Side-chain changes in a nanobody directed at the RNA polymerase delta subunit of Listeria welshimeri

A protein surface that mixes nonpolar, polar and charged side chains poses two problems at once: a binder has to shield the nonpolar groups from water without leaving the others buried and unpaired. The surface here belongs to the HTH HARE-type domain of the probable DNA-directed RNA polymerase subunit delta from Listeria welshimeri serovar 6b, and the binder is a 125-residue nanobody. All structures and binding effects described here are computed, and none is measured.

Target sequence: LSLIDVAHFILEQRKETILFPELVKEIQAFLGLKDAEIRERLVQFYTDMNIDGNFISLGNNMWGLRAW

Starting nanobody: QVQLQESGGGLVQAGGSLRLSCTTSGFLSSLFALSWFRQAPGEEREFVGAISGSDGSTYYADSVKGRFTISRDNAKNTFYLQMNSLKTEDTAVYYCAAGLWDPDTERFPGGLDYWGQGTQVTVSS

Here is the predicted structure of the unmutated complex.
Amino acid sequence: LSLIDVAHFILEQRKETILFPELVKEIQAFLGLKDAEIRERLVQFYTDMNIDGNFISLGNNMWGLRAW
Amino acid sequence: QVQLQESGGGLVQAGGSLRLSCTTSGFLSSLFALSWFRQAPGEEREFVGAISGSDGSTYYADSVKGRFTISRDNAKNTFYLQMNSLKTEDTAVYYCAAGLWDPDTERFPGGLDYWGQGTQVTVSS
């Protein structure tokens, strides 16, 4: 599972906005990743979220789904 | 939820020293860096330095290198800014902050999400 796929799933379940670092923490918990494992993917994940058309930044690094 | 609280600000004469503390509550994993920023009146907030949660590496703005030192005490959930050889230009409100940190680029990829309230440092001539 990609981090983007897990992010989408988490946001669908929450149905409310979340700060980026809190979203990362939930993804880490969902996938059982160690800090080192998620750290090396973090920059790419943030880039992917900004490029992906399904996510929207609502200011102050709060994120949600565009479909909302 | 993570909260940050600064202390240790005050009035000090030029050439003097001051140590700021930032106490953290809530969980901050090794993914985070803890950082100091400052803002003088009428100016934008300026990066002062950071300490990586992963390996304890420290990073400093050129304007403070050699004079300021960042350290942390994980047992007390506190990190510090030791300021030596203070100049009137160091007068500012100092903030501690935290965000997810990328050591390869030396950047906060998502920005800084947790901020303290600030503590005033005034350096008199």

Numbering runs sequentially along each chain and follows no antibody scheme. Residues belong to the binder unless marked as the target's. Each round mutates the baseline, meaning the best design so far. The first baseline is the starting nanobody, which has no reliable placement on the target.

Round 1 makes S54→G/L100→A, trimming side chains in the CDR2 and CDR3 loops whose original contacts are unknown. The pair is predicted to bind more loosely than the baseline and is dropped. The mutant cannot be placed reliably either, and this round alone does not separate the two mutations.

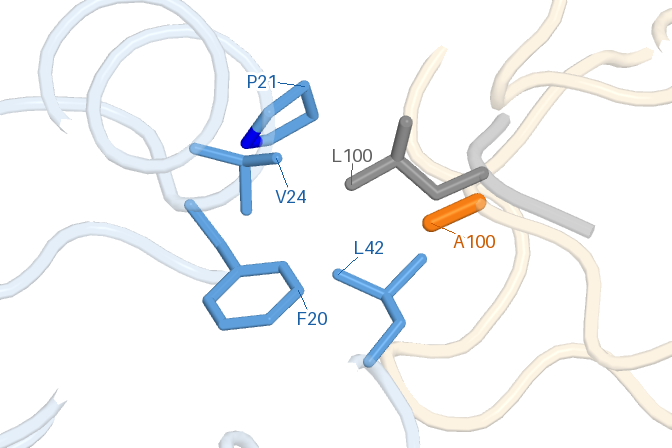
L100→A with target F20, P21, V24 and L42; close-ups show the old side chain in gray, the new one in orange and target residues in blue. In every panel, a dashed line is a polar contact in that particular model; some don't hold up in repeat predictions, and the text doesn't count them.

Round 2 makes P109→R, replacing a CDR3 proline that has no assignable partner with a long, positively charged residue. In a word, the prediction is worse. The binding geometry stays uncertain, so no contact accounts for the loss.

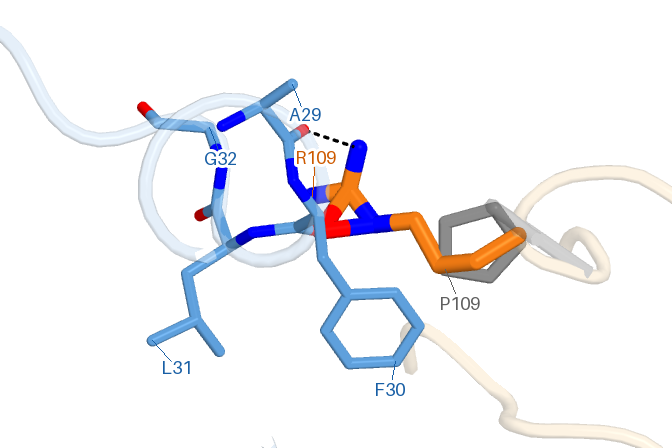
P109→R with target A29, F30, L31 and G32, the old binder superimposed on the new pose.

Round 3 makes G111→S at a CDR3 glycine whose contacts are likewise unknown. This yields a binder expected to grip the target less firmly than the baseline. No dependable interface emerges, though serine may restrict a loop shape that glycine allows.

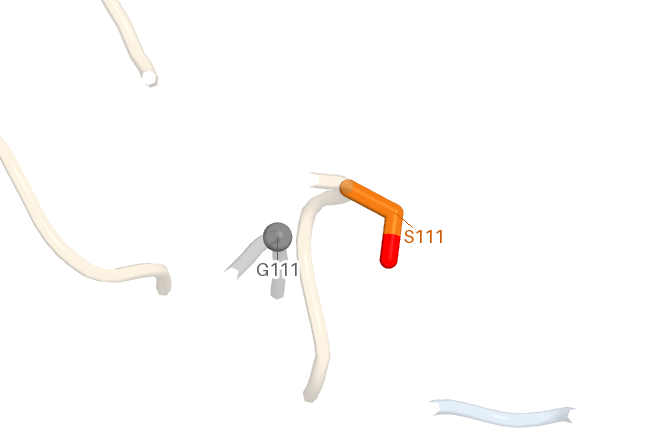
G111→S, with no target residue near enough to draw.

Round 4 makes S29→R/W101→I, adding a charge in CDR1 and removing an aromatic side chain in CDR3, both at positions without known partners. With these swapped in, the nanobody is predicted to bind much like the baseline, which stays. Its placement remains unresolved, and the two effects could be small or could cancel.

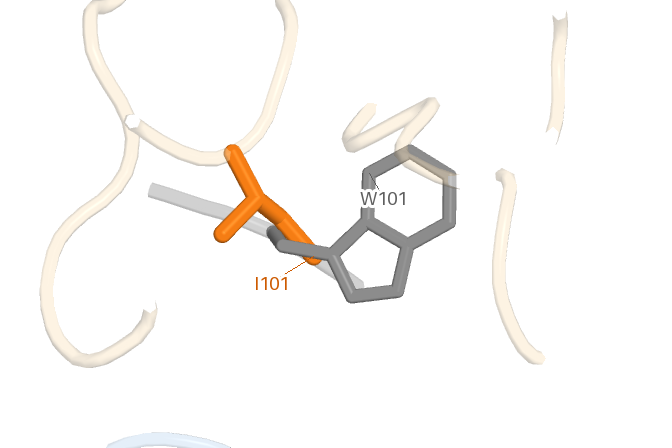
W101→I, with no target residue within drawing range.

Round 5 makes P103→Y at another CDR3 proline with undetermined contacts. With tyrosine, the binder is modelled to hold the target less firmly. There is no trustworthy complex to explain this, although losing proline's constraint may loosen the loop.

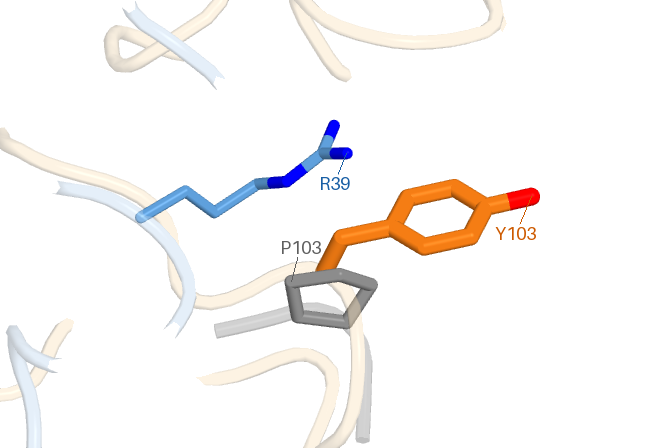
P103→Y with target R39.

Round 6 makes D113→N, exchanging a CDR3 carboxylate of unknown role for a neutral amide of similar size. Predicted binding is roughly preserved in the mutant, and the baseline is unchanged. This variant can be placed on the target: N113 rests against target P21 and hydrogen-bonds to target N61. The negative charge appears to matter little at this stage.

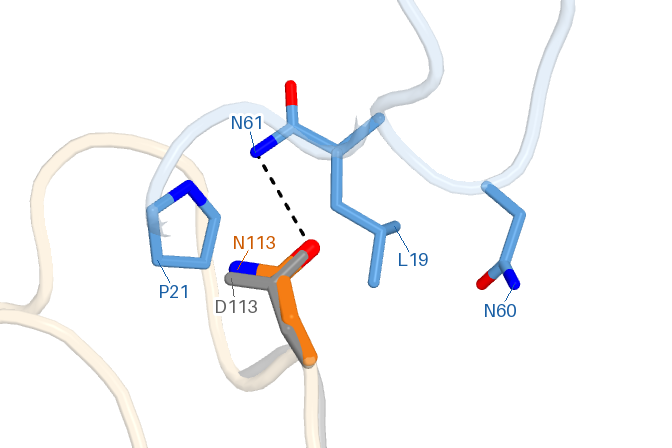
D113→N with target L19, P21, N60 and N61.

Round 7 makes Y114→L, removing the ring and hydroxyl of a CDR3 residue with no established contacts. The computation flags it as probably looser than the baseline. Either feature of tyrosine could matter, but without a reliable placement the cause stays open.

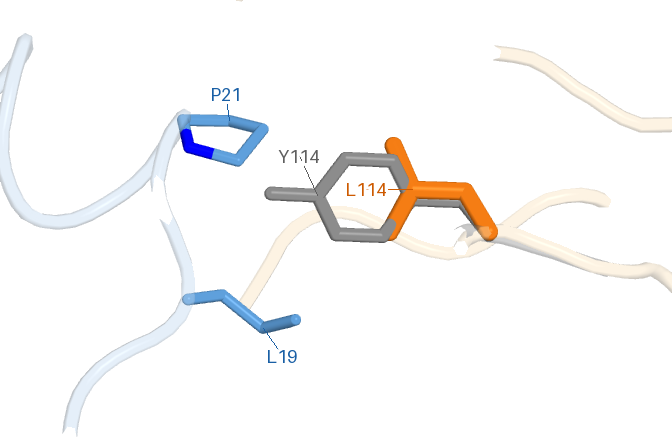
Y114→L with target L19 and P21, the old binder superimposed on the new pose.

Round 8 makes S54→G alone, with the serine's partners still undefined. The predicted effect is best summed up as neutral, and serine stays. G54 forms no lasting contact with the target. By inference, the loss in round 1 comes mainly from shortening L100 to alanine.

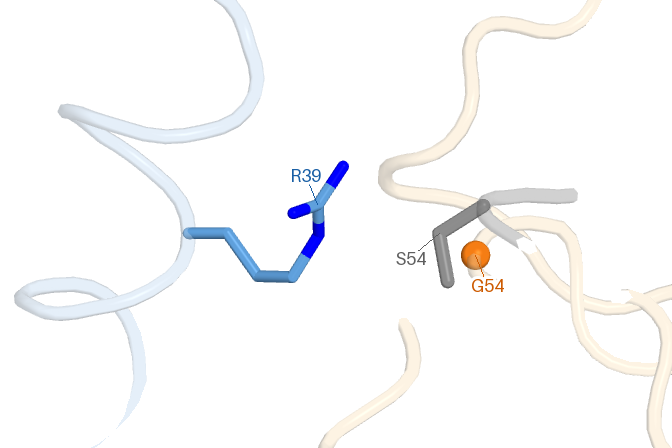
S54→G with target R39.

Round 9 makes S30→A, taking the hydroxyl from a CDR1 serine whose contacts are unresolved. The resulting binder has a weaker predicted grip than the baseline. A lost polar interaction is plausible, but the modelled complex is too uncertain to show one.

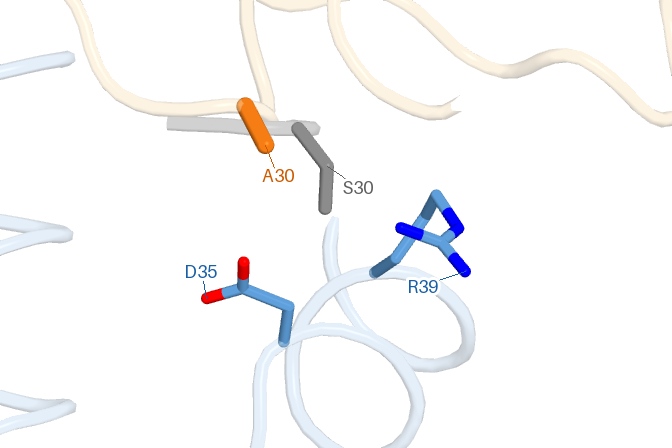
S30→A with target D35 and R39.

Round 10 makes F32→Y/P109→I in CDR1 and CDR3, where neither original residue has a known partner. With both swapped in, the nanobody ends up a far stronger predicted binder and becomes the baseline. The complex is now well defined, with Y32 against target P21 and I109 against target L42, V43 and Y46. Isoleucine plausibly covers this nonpolar helical patch in a way that compact proline and charged arginine cannot. Because the mutations arrive together, neither can be given the credit alone.

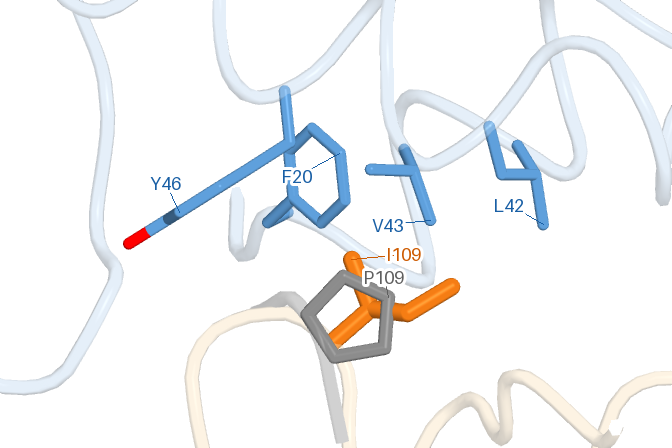
P109→I with target F20, L42, V43 and Y46.

Round 11 makes L100→Y. In the new baseline, this leucine sits against target F20, P21 and V24. With tyrosine, the binder is predicted to hold the target far less firmly, and leucine stays. The complex loses its defined placement, probably because the larger, polar-tipped ring does not fit this nonpolar spot. Together with the alanine result, this suggests a narrow size requirement.

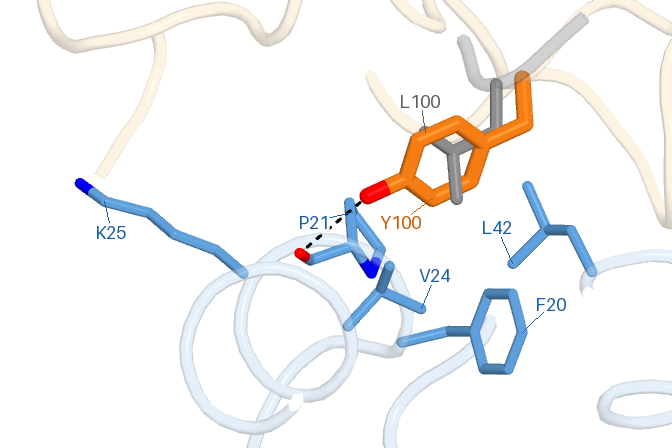
L100→Y with target F20, P21, V24, K25 and L42.

Round 12 makes P103→W/G110→S in CDR3, where P103 lies against target R39 and G110 only grazes target Y46 and N61. Computed binding is greatly diminished in this mutant, which is dropped. W103 still meets target R39, while S110 contacts target F20 and Y46 and hydrogen-bonds to target N61. These contacts do not explain the loss. Proline and glycine both shape a backbone, so replacing either may strain the loop.

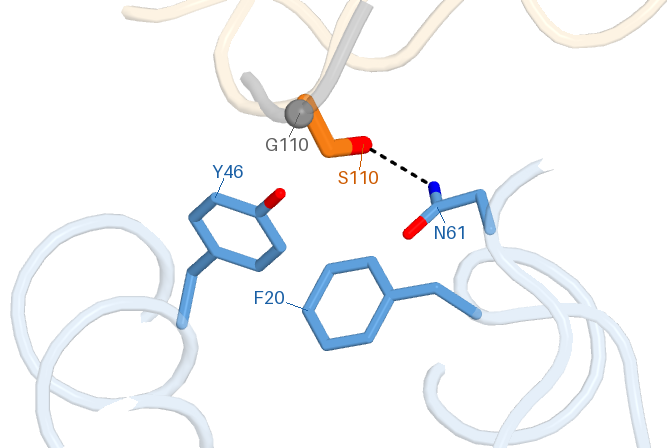
G110→S with target F20, Y46 and N61.

Round 13 makes I109→L, moving the branch point of the side chain that covers target L42, V43 and Y46. The mutant is predicted to be looser than the baseline, so isoleucine stays. L109 keeps target L42 and Y46, trades target V43 for target F20, and forms a backbone hydrogen bond to target N61. Elsewhere, Q1 gains a backbone hydrogen bond to target E22, S54 replaces P103 against target R39, and S30 loses its backbone hydrogen bond to target D35. The different shape seems to shift the wider interface, implying that nonpolar character alone is not enough.

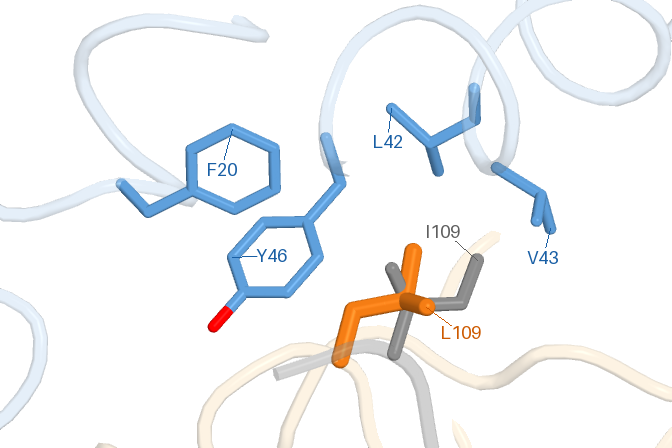
I109→L with target F20, L42, V43 and Y46.

Round 14 makes D113→I at an aspartate that touches target P21 and hydrogen-bonds to target N61. In a word, predicted binding is worse, and aspartate stays. I113 contacts target L19, P21 and N61 but lacks the hydrogen bond. S54 gains contact with target R39 and G110 a backbone hydrogen bond to target N61, while Y32 leaves target P21, L100 leaves target V24 and Y114 leaves target L19. Isoleucine may displace its neighbours, and the earlier tolerance of asparagine suggests that a small polar group suits this position.

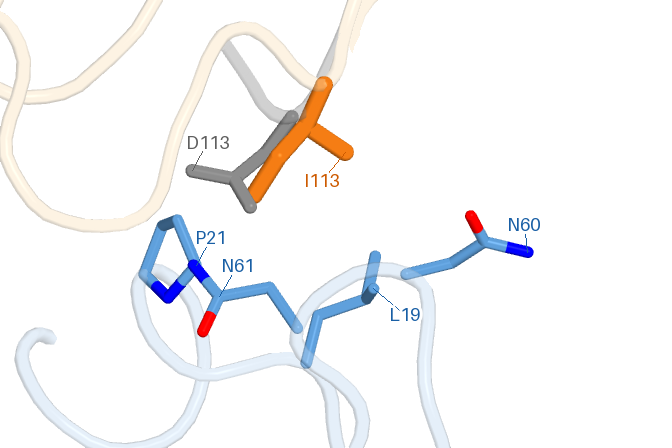
D113→I with target L19, P21, N60 and N61.

Round 15 makes A33→G at a CDR1 alanine with no persistent target contact. This yields a binder expected to grip the target more firmly, and it becomes the baseline. G33 also makes no stable contact, and S30 loses its backbone hydrogen bond to target D35, so the contacts leave the gain unexplained. Removing the methyl group may let the loops settle differently.

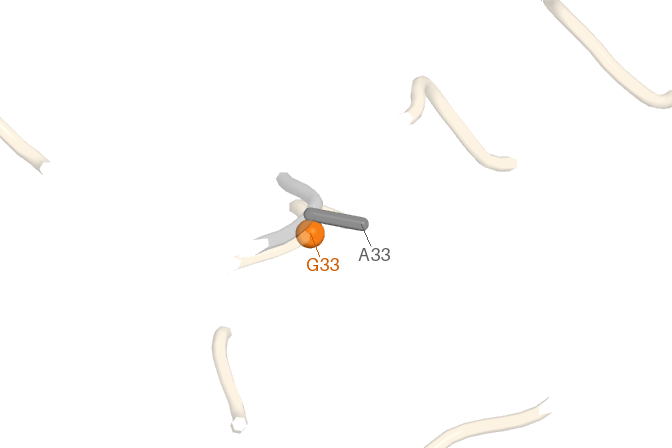
A33→G, with no target residue close enough to show.

Round 16 makes S30→N at a serine that hydrogen-bonds to target D35 and R39. With asparagine swapped in, modelled binding ends up about level with the baseline, and serine stays. N30 makes a backbone hydrogen bond to target R39, Q1 gains contact with target E22, and P103 loses contact with target R39. Since alanine is unfavorable in the starting design, these charged target residues may prefer a polar neighbour without requiring one exact bonding pattern.

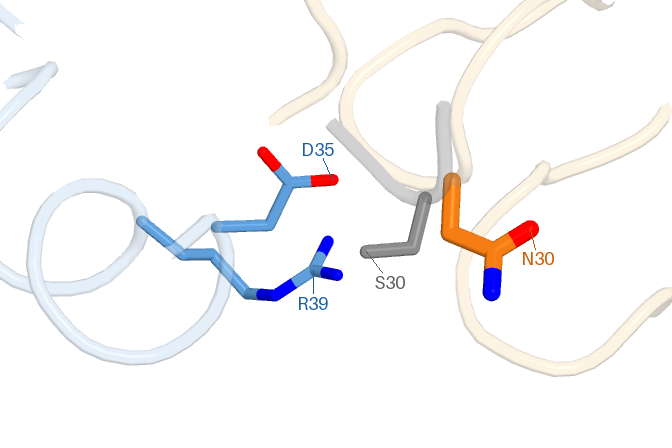
S30→N with target D35 and R39.

Round 17 makes L100→V/Y114→L in CDR3. L100 covers target F20, P21 and V24, while Y114 lies against target L19 and P21 and hydrogen-bonds to target E22. With this pair, the predicted hold is far weaker, and the baseline stands. The binder can no longer be placed reliably. Valine has a shorter reach than leucine, and L114 has no hydroxyl to offer target E22, so both may contribute, in unknown shares.

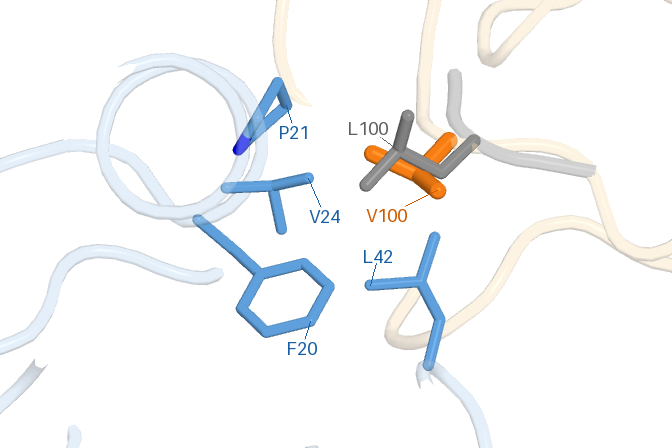
L100→V with target F20, P21, V24 and L42.

Round 18 makes G53→V at a CDR2 glycine that has no consistent contact with the target. Predicted binding is slightly enhanced in the mutant, which becomes the baseline. V53 does not engage the target steadily either, but S30 regains its backbone hydrogen bond to target D35 and L31 now reaches target L42. Valine may therefore act indirectly by supporting the neighbouring CDR1.

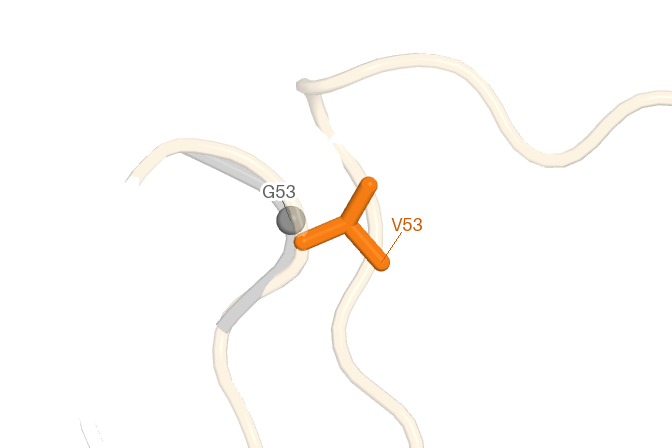
G53→V, with no target residue near enough to include.

Round 19 makes Y32→F, restoring the original CDR1 residue where tyrosine rests on target P21. The computation flags it as probably slightly tighter than the baseline, and it is kept. F32 retains the contact with target P21, I109 gains a backbone hydrogen bond to target N61, and P103 moves off target R39. The ring appears sufficient without the hydroxyl. This points to P109→I as the likelier source of the gain in round 10, although that mutation is never tested alone.

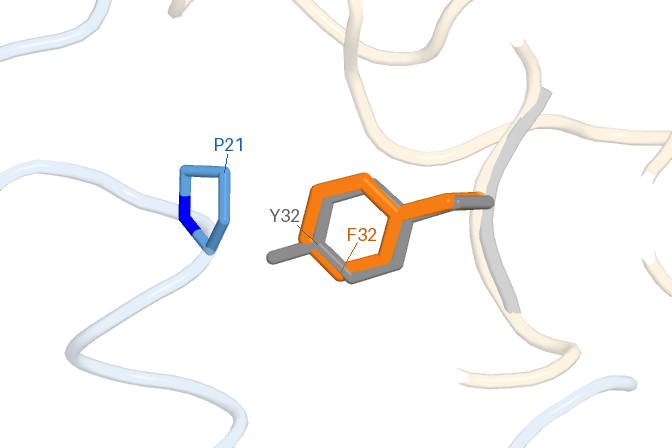
Y32→F with target P21.

The best design overall carries A33→G/G53→V/P109→I. It is predicted to bind far better than the starting nanobody, and its interface is modelled with confidence.

Final nanobody: QVQLQESGGGLVQAGGSLRLSCTTSGFLSSLFGLSWFRQAPGEEREFVGAISVSDGSTYYADSVKGRFTISRDNAKNTFYLQMNSLKTEDTAVYYCAAGLWDPDTERFIGGLDYWGQGTQVTVSS

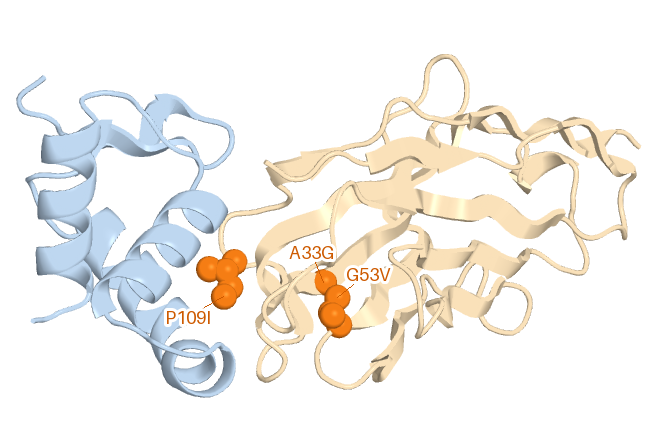
The whole final complex, with the target in pale blue, the binder in pale orange and the side chains that differ from the start as orange spheres.

For this target, the predictions favor closely fitted nonpolar side chains over the helices. Isoleucine at 109 covers target L42, V43 and Y46, and leucine at 100 covers target F20, P21 and V24. Phenylalanine at 32 adds a ring against target P21, L31 lies along target D35, I38, R39 and L42, and D102 meets target V43. Around these contacts they favor hydrogen-bonding groups: a small polar residue at 30 for target D35 and R39, aspartate or perhaps asparagine at 113 for target N61, and tyrosine at 114, which bonds to target E22 while covering target L19 and P21. Glycine at 33 and, more modestly, valine at 53 appear to help indirectly.

The predictions argue against enlarging or shortening L100, placing arginine or even leucine at 109, and replacing the polar residues at 30, 113 and 114 with aliphatic ones. They also favor leaving P103, G110 and G111 in place, since a change in CDR3 can add target contacts and still weaken predicted binding.